Student: What surface does this antibody Fv cover on its target, a MoaD/ThiS family protein from Anaerotruncus colihominis?

The target: MGTDCNVTLRASCANQPDELHVYSRQVAKGILLLELLKRLALEEPFVQEFLFNPAEGRLYPYHLLIWKDRMLLPRELDQFIIMQPELELKIVPFVSGG

The starting binder: VH: QVQLQESGPGLVKPSETLSLTCTVSGGSISSSSYVWGWIRQPPGKGLEWIGSIFERSIKLYNPSLKSRVTISVDTSKNQFSLKMNSMTAADTAVYYCARLDYVFFDKRKGKGGAYFKYWGQGTLVTVSS VL: QSALTQPPSVSGAPGQRVAISCTGSSANINPRNPVHWYQQLPRTAPKLLIYGANKRQSGVPDRFSGSQSGTSASLVITGLQPEDEADYFCQSLDTEEVTVVFGTGTKVTVL

Computed backbone of the complex, before any changes:
């Protein structure tokens, strides 16, 4: 109970860049960001289809994962340990959507 | 039709800072959907991506140049700019500004690609004493 | 990596077929991360030629075609014309470093 973290993910995808999708999850302190994203993709068809490939453990190309205005590289996902009581992340496309 | 035009000095002294500006016409730089980039080409050599900016604040840089490069946007002038510190002779090149566009090949799984569709004409920057 | 690999030059007589290869790592070239091609005429900016591995940009003649398999891509020019003499560059995204990567470039000479 007192060891949980609240994660909020605000995401846009390249094919619908004007649409904002918000996901909130409560997770155990100490899990990897990679594991959270894999779980989210399994639970949310939109995430699996447009944002994150759980089999490869990667965002789909031309999407950036942003924390505190810093881009997280793909190799950082299995190095980022969730310890914050409140964690806010963004997924943004870095290309035009049309 | 979108057009891009580079402007800035053609000659820079060693160790000084290069400042270039790209003026966009026929479209708005304020759109958060587009990525604006700088690419350079040393004479007789290939293309090197320097960096890109989108949403006026999120920046991607070539890791080999990151420590001395800044890209910024001035929406009131519909311009974006490149600042590169500590110039050397190896930095002599034609500098291009460009817009990165995206197209979907299959909307599912985010299958698509991004490519530089609109390029400026380029400006030669020579680093010499 | 910092560049996609292309042959430095290829040549052909008018009417012949030339092919230009572009190779990289699986982070550079894969089915979700296609290669794009640019033509650069002498003393001009690059111009988009082929995008998404095999789609021609508007105004590009159908004698230009692209393909991609594994970690390699190819640009083919059939019916080679004198005006096709130019430098050709491939480009993709490096999905591990999140960087734009160009190929080393190929000069096409029409004999």
């Amino acid at each position: 109970m007192g060891t949980d973290c609240n994660v909020t993910l605000r995401a846009s995808c390249a094919n619908q860049p004007d649409e904002l999708h918000v996901y909130s999850r409560q997770v155990a302190k100490g899990i990897l960001l990679l594991e959270l994203l894999k779980r989210l993709a399994l639970e949310e068809p939109f995430v699996q289809e447009f944002l994150f490939n759980p089999a490869e453990g990667r965002l789909y190309p031309y999407h950036l994962l942003i924390w505190k205005d810093r881009m997280l590289l793909p190799r950082e996902l299995d190095q980022f340990i969730i310890m914050q009581p409140e964690l806010e992340l963004k997924i943004v496309p870095f290309v035009s959507g049309g | 039709q979108v057009q891009l035009q580079e402007s800035g000095p053609g000659l820079v002294k060693p160790s000084e800072t290069l400042s270039l500006t790209c003026t966009v016409s026929g479209g708005s730089i304020s759109s958060s959907s587009y990525v604006w980039g700088w690419i350079r080409q040393p004479p007789g050599k290939g293309l090197e991506w320097i960096g890109s900016i989108f949403e006026r604040s999120i920046k991607l840089y070539n890791p080999s140049l990151k420590s001395r490069v800044t890209i910024s946007v001035d929406t009131s002038k519909n311009q974006f700019s490149l600042k590169m510190n500590s110039m050397t002779a190896a930095d002599t090149a034609v500098y291009y500004c460009a817009r990165l566009d995206y197209v979907f090949f299959d909307k599912r799984k985010g299958k698509g690609g991004a490519y530089f569709k609109y390029w400026g004409q380029g400006t030669l920057v020579t680093v010499s004493s | 990596q910092s560049a996609l690999t292309q042959p430095p030059s290829v040549s052909g007589a008018p009417g012949q077929r030339v092919a230009i290869s572009c190779t990289g790592s699986s982070a550079n070239i894969n089915p979700r991360n296609p290669v794009h091609w640019y033509q650069q005429l002498p003393r001009t900016a690059p111009k988009l030629l082929i995008y998404g591995a095999n789609k021609r940009q508007s105004g590009v003649p159908d004698r230009f075609s692209g393909s991609q398999s594994g970690t390699s891509a190819s640009l083919v020019i059939t019916g080679l014309q004198p005006e096709d003499e130019a430098d050709y560059f491939c480009q993709s995204l490096d999905t591990e470093e999140v960087t734009v990567v160009f190929g080393t470039g190929t000069k096409v000479t029409v004999l």

Tutor: Mostly loops and the C-terminal tail, around Tyr62 and Phe94. Binder residues carry H: or L: for heavy or light chain, target residues have no prefix, and numbering is sequential along each chain. All structures and outcomes here are computed, with no experimental check. Each trial modifies the best design so far, the template.

Student: H:Phe54 rests on Leu64, Val92 and Phe94, while H:Ala114 touches Tyr62 and hydrogen-bonds to it through backbone. Would H:phenylalanine 54 to threonine with H:alanine 114 to tryptophan hurt binding?

Tutor: Yes, it's predicted to hurt badly, so the template stays. No reliable pose emerges. Lost hydrophobic cover or crowding at Tyr62 could be responsible.

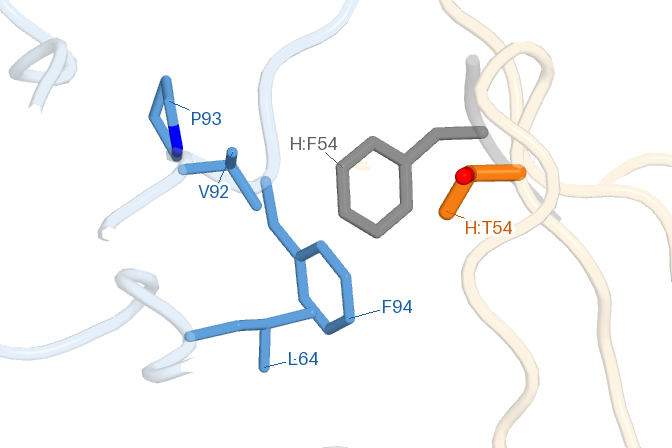
H:Phe54 to threonine near Leu64 and Phe94, with the old side chain gray, the new orange and target residues blue. Throughout, dashed lines are the polar contacts of just the one model drawn; the discussion ignores those that don't recur across predictions.

Student: H:Glu55 has no stable contact, and L:Leu93 touches Tyr62. Are H:glutamate 55 to histidine and L:leucine 93 to tyrosine worth keeping?

Tutor: Yes, predicted binding improves greatly, making this the template. H:His55 hydrogen-bonds to the backbone of Pro93 and Phe94 and touches Val95. L:Tyr93 spans Pro61, Tyr62 and Phe94. Either the new hydrogen bonding or the broader ring packing could help.

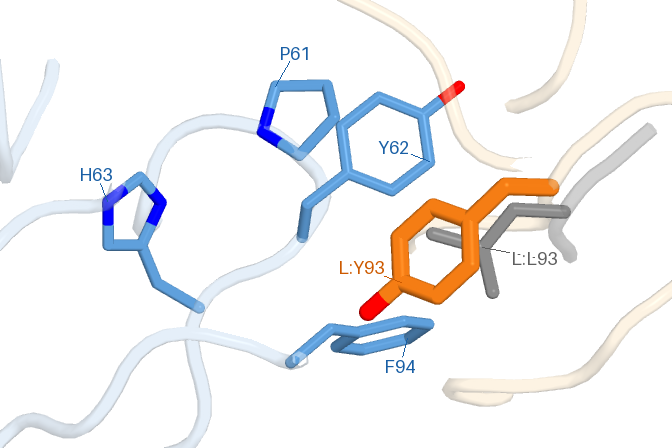
L:Leu93 to tyrosine beside Pro61, Tyr62 and Phe94.

Student: H:Arg108 grazes Glu49 and Phe50. L:Arg32 bonds to Glu49's backbone and lies against Tyr60 and Pro61. How does binding shift with H:arginine 108 to lysine and L:arginine 32 to phenylalanine?

Tutor: It hardly shifts in the prediction, and neither is kept. H:Lys108 has no lasting contact. L:Phe32 gives up the hydrogen bond but preserves the packing, which may suffice.

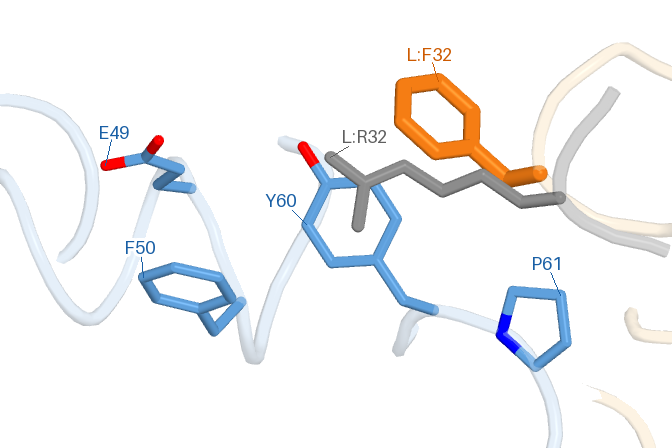
L:Arg32 to phenylalanine near Glu49, Tyr60 and Pro61.

Student: L:Tyr93 covers Pro61, Tyr62 and Phe94. What would L:tyrosine 93 to valine do?

Tutor: Binding would likely weaken, so tyrosine stays. Valine reaches only Tyr62, and L:Arg32's bond to Glu49 goes too. This lone substitution suggests the site rewards a large ring.

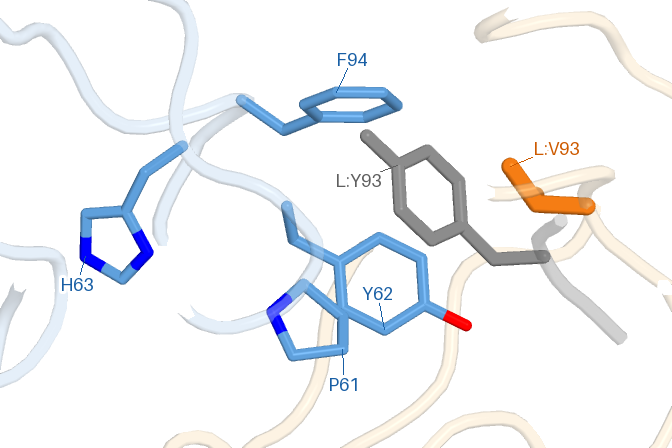
L:Tyr93 to valine beside Pro61, Tyr62 and Phe94.

Student: L:Asn33 touches Pro61, and L:Glu96 forms a salt bridge with Arg58. Will L:asparagine 33 to leucine with L:glutamate 96 to aspartate bind worse?

Tutor: No, about equally by prediction, leaving the template unchanged. Leucine adds contact with Tyr62. Aspartate packs less against Arg58 but retains the bridge, so charge may matter more than length there.

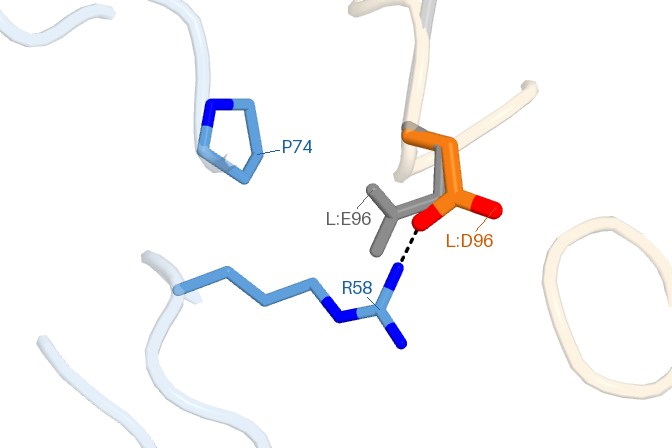
L:Glu96 to aspartate near Arg58 and Pro74.

Student: H:Tyr34 skims Val95, while H:Tyr102 sits against Ala14, Tyr62 and Val95. Would H:tyrosine 34 to serine plus H:tyrosine 102 to lysine hurt?

Tutor: Yes, predicted binding falls, and both are dropped. The pose moves, with serine just brushing Ser96. Lysine bonds to the backbone of Ala14, Asn15 and Ser96 but leaves Tyr62. Those bonds may not repay the lost aromatic packing.

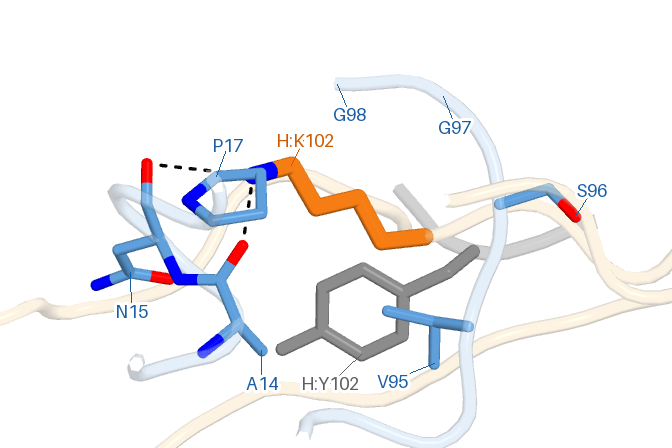
H:Tyr102 to lysine among Ala14, Asn15, Val95 and Ser96.

Student: H:Ala114 touches Tyr62, and L:Arg32 meets Glu49, Tyr60 and Pro61. Are H:alanine 114 to phenylalanine and L:arginine 32 to phenylalanine worth adopting?

Tutor: No, modelled binding declines sharply. L:Phe32 packs as it did before. H:Phe114 reaches Tyr62, Phe94 and Val95, but H:Leu100 loses Phe94 and H:Tyr102 loses Ala14. Since L:Phe32 is tolerated in the earlier pair, crowding by H:Phe114 is the likelier cause.

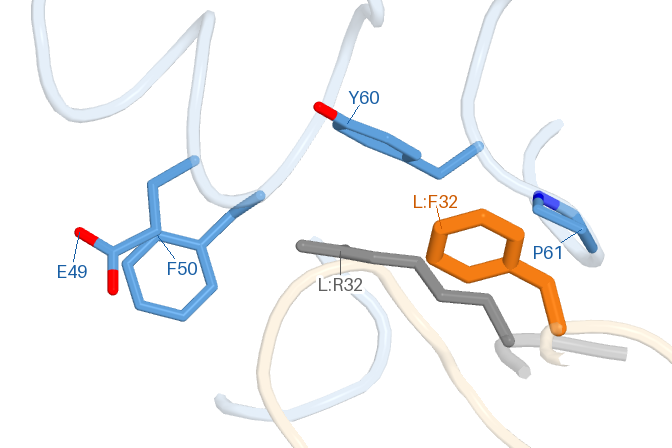
L:Arg32 to phenylalanine beside Glu49, Phe50, Tyr60 and Pro61.

Student: H:Gly113 hardly reaches Tyr62, and L:Thr95 rests on Pro61. How does binding shift with H:glycine 113 to arginine and L:threonine 95 to leucine?

Tutor: Steeply downward in the prediction, so neither stays. Their own contacts look unchanged and don't explain it, though elsewhere H:Ser32 loses its bonds to Ser96. Perhaps the loop needs glycine's flexibility.

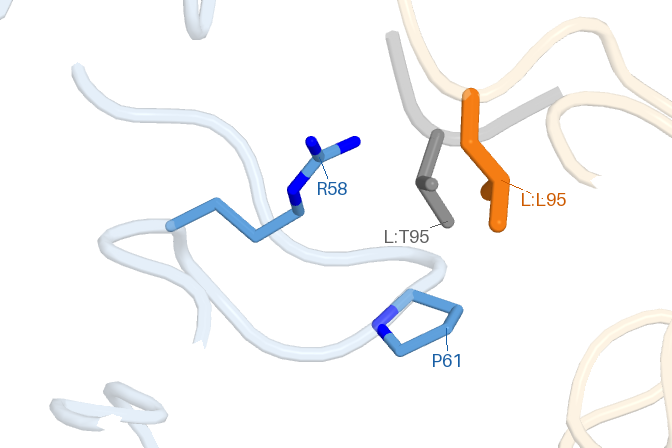
L:Thr95 to leucine near Arg58 and Pro61.

Student: H:Phe104 covers Ala14 and Asn15, and H:Gly110 brushes Phe50. What would H:phenylalanine 104 to leucine with H:glycine 110 to phenylalanine do?

Tutor: Predicted binding holds level, and so the template remains. Leucine keeps only Asn15, while H:Phe110 meets Asn15 and Phe50, possibly offsetting that loss.

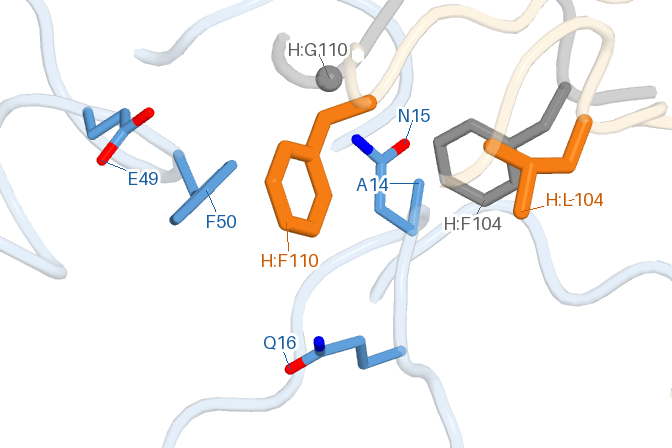
H:Gly110 to phenylalanine and H:Phe104 to leucine around Ala14, Asn15 and Phe50.

Student: H:Gly112 only grazes Tyr62, and L:Ser26 has no regular partner. Will H:glycine 112 to tyrosine with L:serine 26 to aspartate bind worse?

Tutor: No, it's predicted to bind better and becomes the template. H:Tyr112 lies against Ala14 and Tyr62. L:Asp26 bridges to Arg58 as L:Glu96 lets go, although it also nears the like-charged Glu56. The ring plausibly fills empty space, but its share can't be separated.

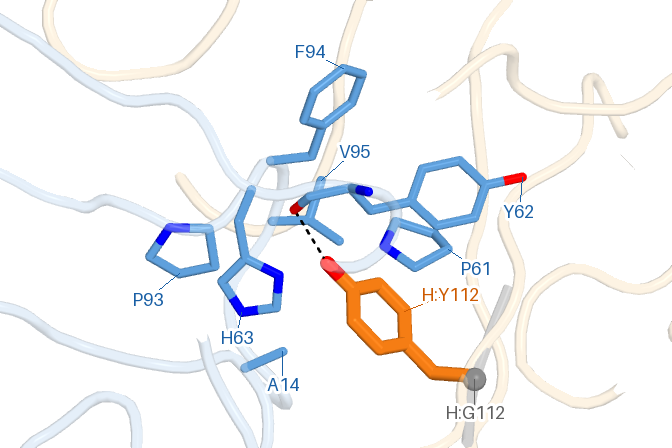
H:Gly112 to tyrosine near Ala14, Pro61 and Tyr62.

Student: L:Ala27 skims Arg58, and L:Gln91 has no persistent contact. Would L:alanine 27 to valine and L:glutamine 91 to arginine hurt?

Tutor: No, the prediction shows no real effect, and neither is carried forward. Valine meets Arg58 and arginine hydrogen-bonds to Tyr62, but L:Asp26 loses its salt bridge, so the changes may cancel.

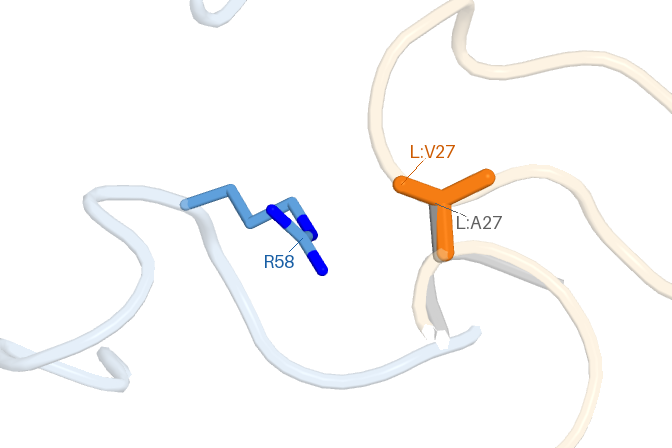
L:Ala27 to valine beside Arg58.

Student: H:Ser33 lightly touches Val95, Ser96 and Gly98. Is H:serine 33 to phenylalanine worth keeping?

Tutor: Not especially; computed binding barely changes, so serine remains. The ring lies on Gly97 and Gly98, a probably mobile tail end offering little to bury.

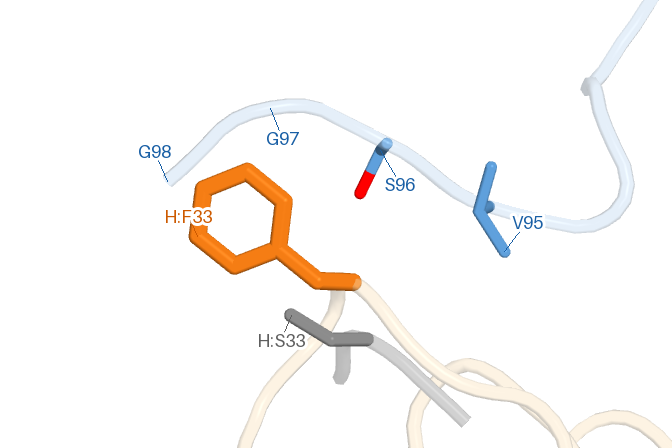
H:Ser33 to phenylalanine along Val95, Ser96, Gly97 and Gly98.

Student: H:Gly110 brushes Phe50, and L:Asn33 sits on Pro61. How does binding shift with H:glycine 110 to glutamine and L:asparagine 33 to serine?

Tutor: Far downward, as modelled, and both are discarded. Glutamine bonds to Glu49's backbone and touches Tyr60, but serine leaves Pro61 and merely grazes Tyr62. Backbone bonds from H:Lys107 to Asn15 and H:Ala114 to Tyr62 also vanish. These losses may outweigh the gains, with either substitution potentially responsible.

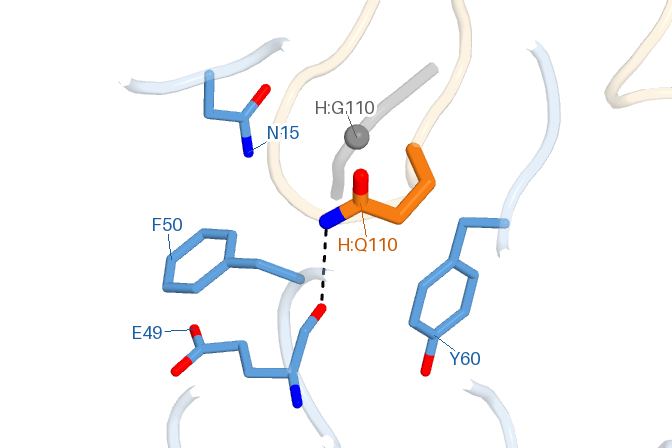
H:Gly110 to glutamine near Glu49, Phe50 and Tyr60, with the old binder laid onto the new pose.

Student: With L:Asn33 on Pro61, what would L:asparagine 33 to aspartate do alone?

Tutor: Binding is expected to strengthen, giving a new template. Aspartate, similar in shape, still touches Pro61 and gains no salt bridge, so its own contacts don't explain this. The effect may be indirect: H:Val35 and H:Ser52 now reach Phe94 and H:Phe54 reaches Val95, though L:Tyr93 leaves Phe94.

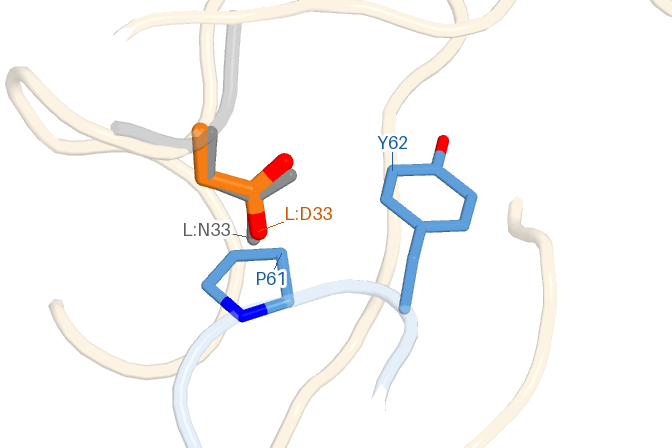
L:Asn33 to aspartate beside Pro61 and Tyr62.

Student: H:Phe104 covers Ala14 and Asn15, and H:Lys107 makes a backbone hydrogen bond with Asn15. Will H:phenylalanine 104 to threonine with H:lysine 107 to leucine bind worse?

Tutor: Yes, far worse in the prediction, so the template stands. Threonine holds no contact, and leucine touches Asn15 without the bond. Together they probably loosen the grip on this target loop.

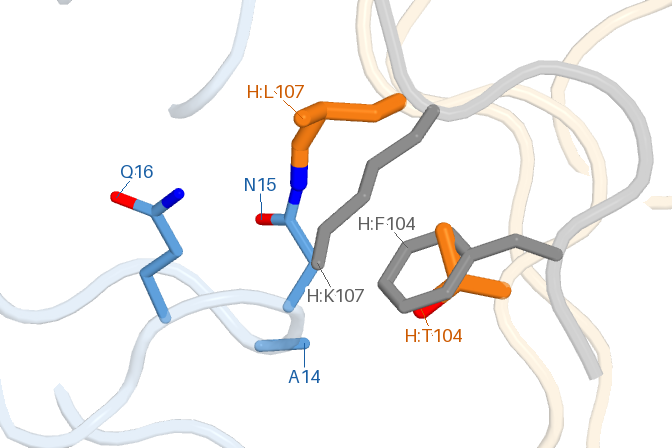
H:Lys107 to leucine and H:Phe104 to threonine near Ala14, Asn15 and Gln16.

Student: H:Ser33 just reaches Ser96, and L:Val98 nestles against Met71 and Leu73. Would H:serine 33 to asparagine with L:valine 98 to phenylalanine hurt?

Tutor: Yes, it's predicted to hurt severely, and neither is kept. There is no trustworthy pose to inspect. Since H:33 tolerates even phenylalanine, crowding at L:98 is a reasonable but unproven guess.

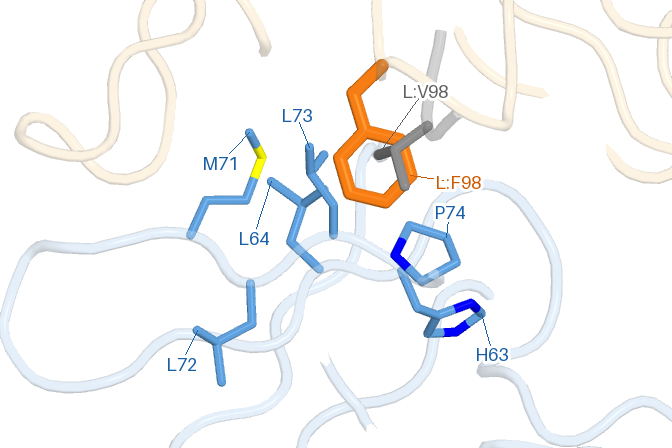
L:Val98 to phenylalanine near Met71, Leu73 and Pro74.

Student: Which design is best overall?

Tutor: The template carrying H:His55, H:Tyr112, L:Asp26, L:Asp33 and L:Tyr93. It is predicted to bind far better than the start, with a confidently modelled interface.

Its sequence: VH: QVQLQESGPGLVKPSETLSLTCTVSGGSISSSSYVWGWIRQPPGKGLEWIGSIFHRSIKLYNPSLKSRVTISVDTSKNQFSLKMNSMTAADTAVYYCARLDYVFFDKRKGKYGAYFKYWGQGTLVTVSS VL: QSALTQPPSVSGAPGQRVAISCTGSDANINPRDPVHWYQQLPRTAPKLLIYGANKRQSGVPDRFSGSQSGTSASLVITGLQPEDEADYFCQSYDTEEVTVVFGTGTKVTVL

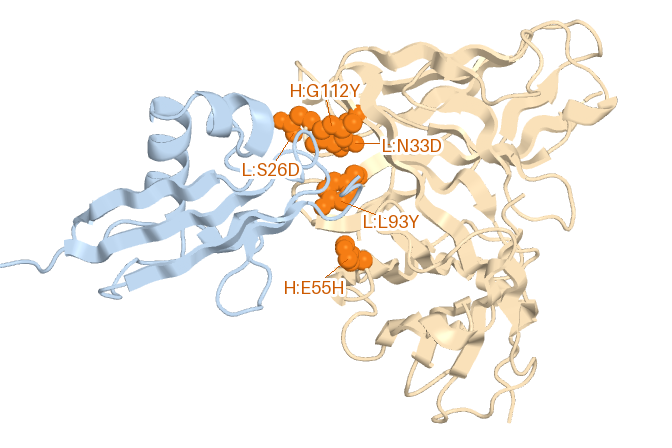
The whole final complex, with the target pale blue, the binder pale orange and side chains differing from the start as orange spheres.

Student: So what does this target want from a binder?

Tutor: The predictions favor aromatic cover on Pro61 and Tyr62, from L:Tyr93 and probably H:Tyr112, beside a small H:Ala114 and with aspartate at L:33. Phe94 and Val95 take hydrophobic packing from H:Val35 and H:Phe54, helped by H:Leu60 and H:Tyr102. At the edges, the favored design places a bulky hydrophobic H:104 against Ala14 and Asn15, a compact L:Val98 against Met71 and Leu73, and complementary charges: L:Asp26 for Arg58, L:Glu97 for Arg75 and L:Arg32 for Glu49.

They disfavor shrinking L:93 to valine. On the less certain evidence of paired substitutions, they also argue against bulk at H:113, H:114 or L:98, and against polar replacements for the rings at H:54, H:102 or H:104. Extra contact with the tail's terminal glycines brings no predicted gain.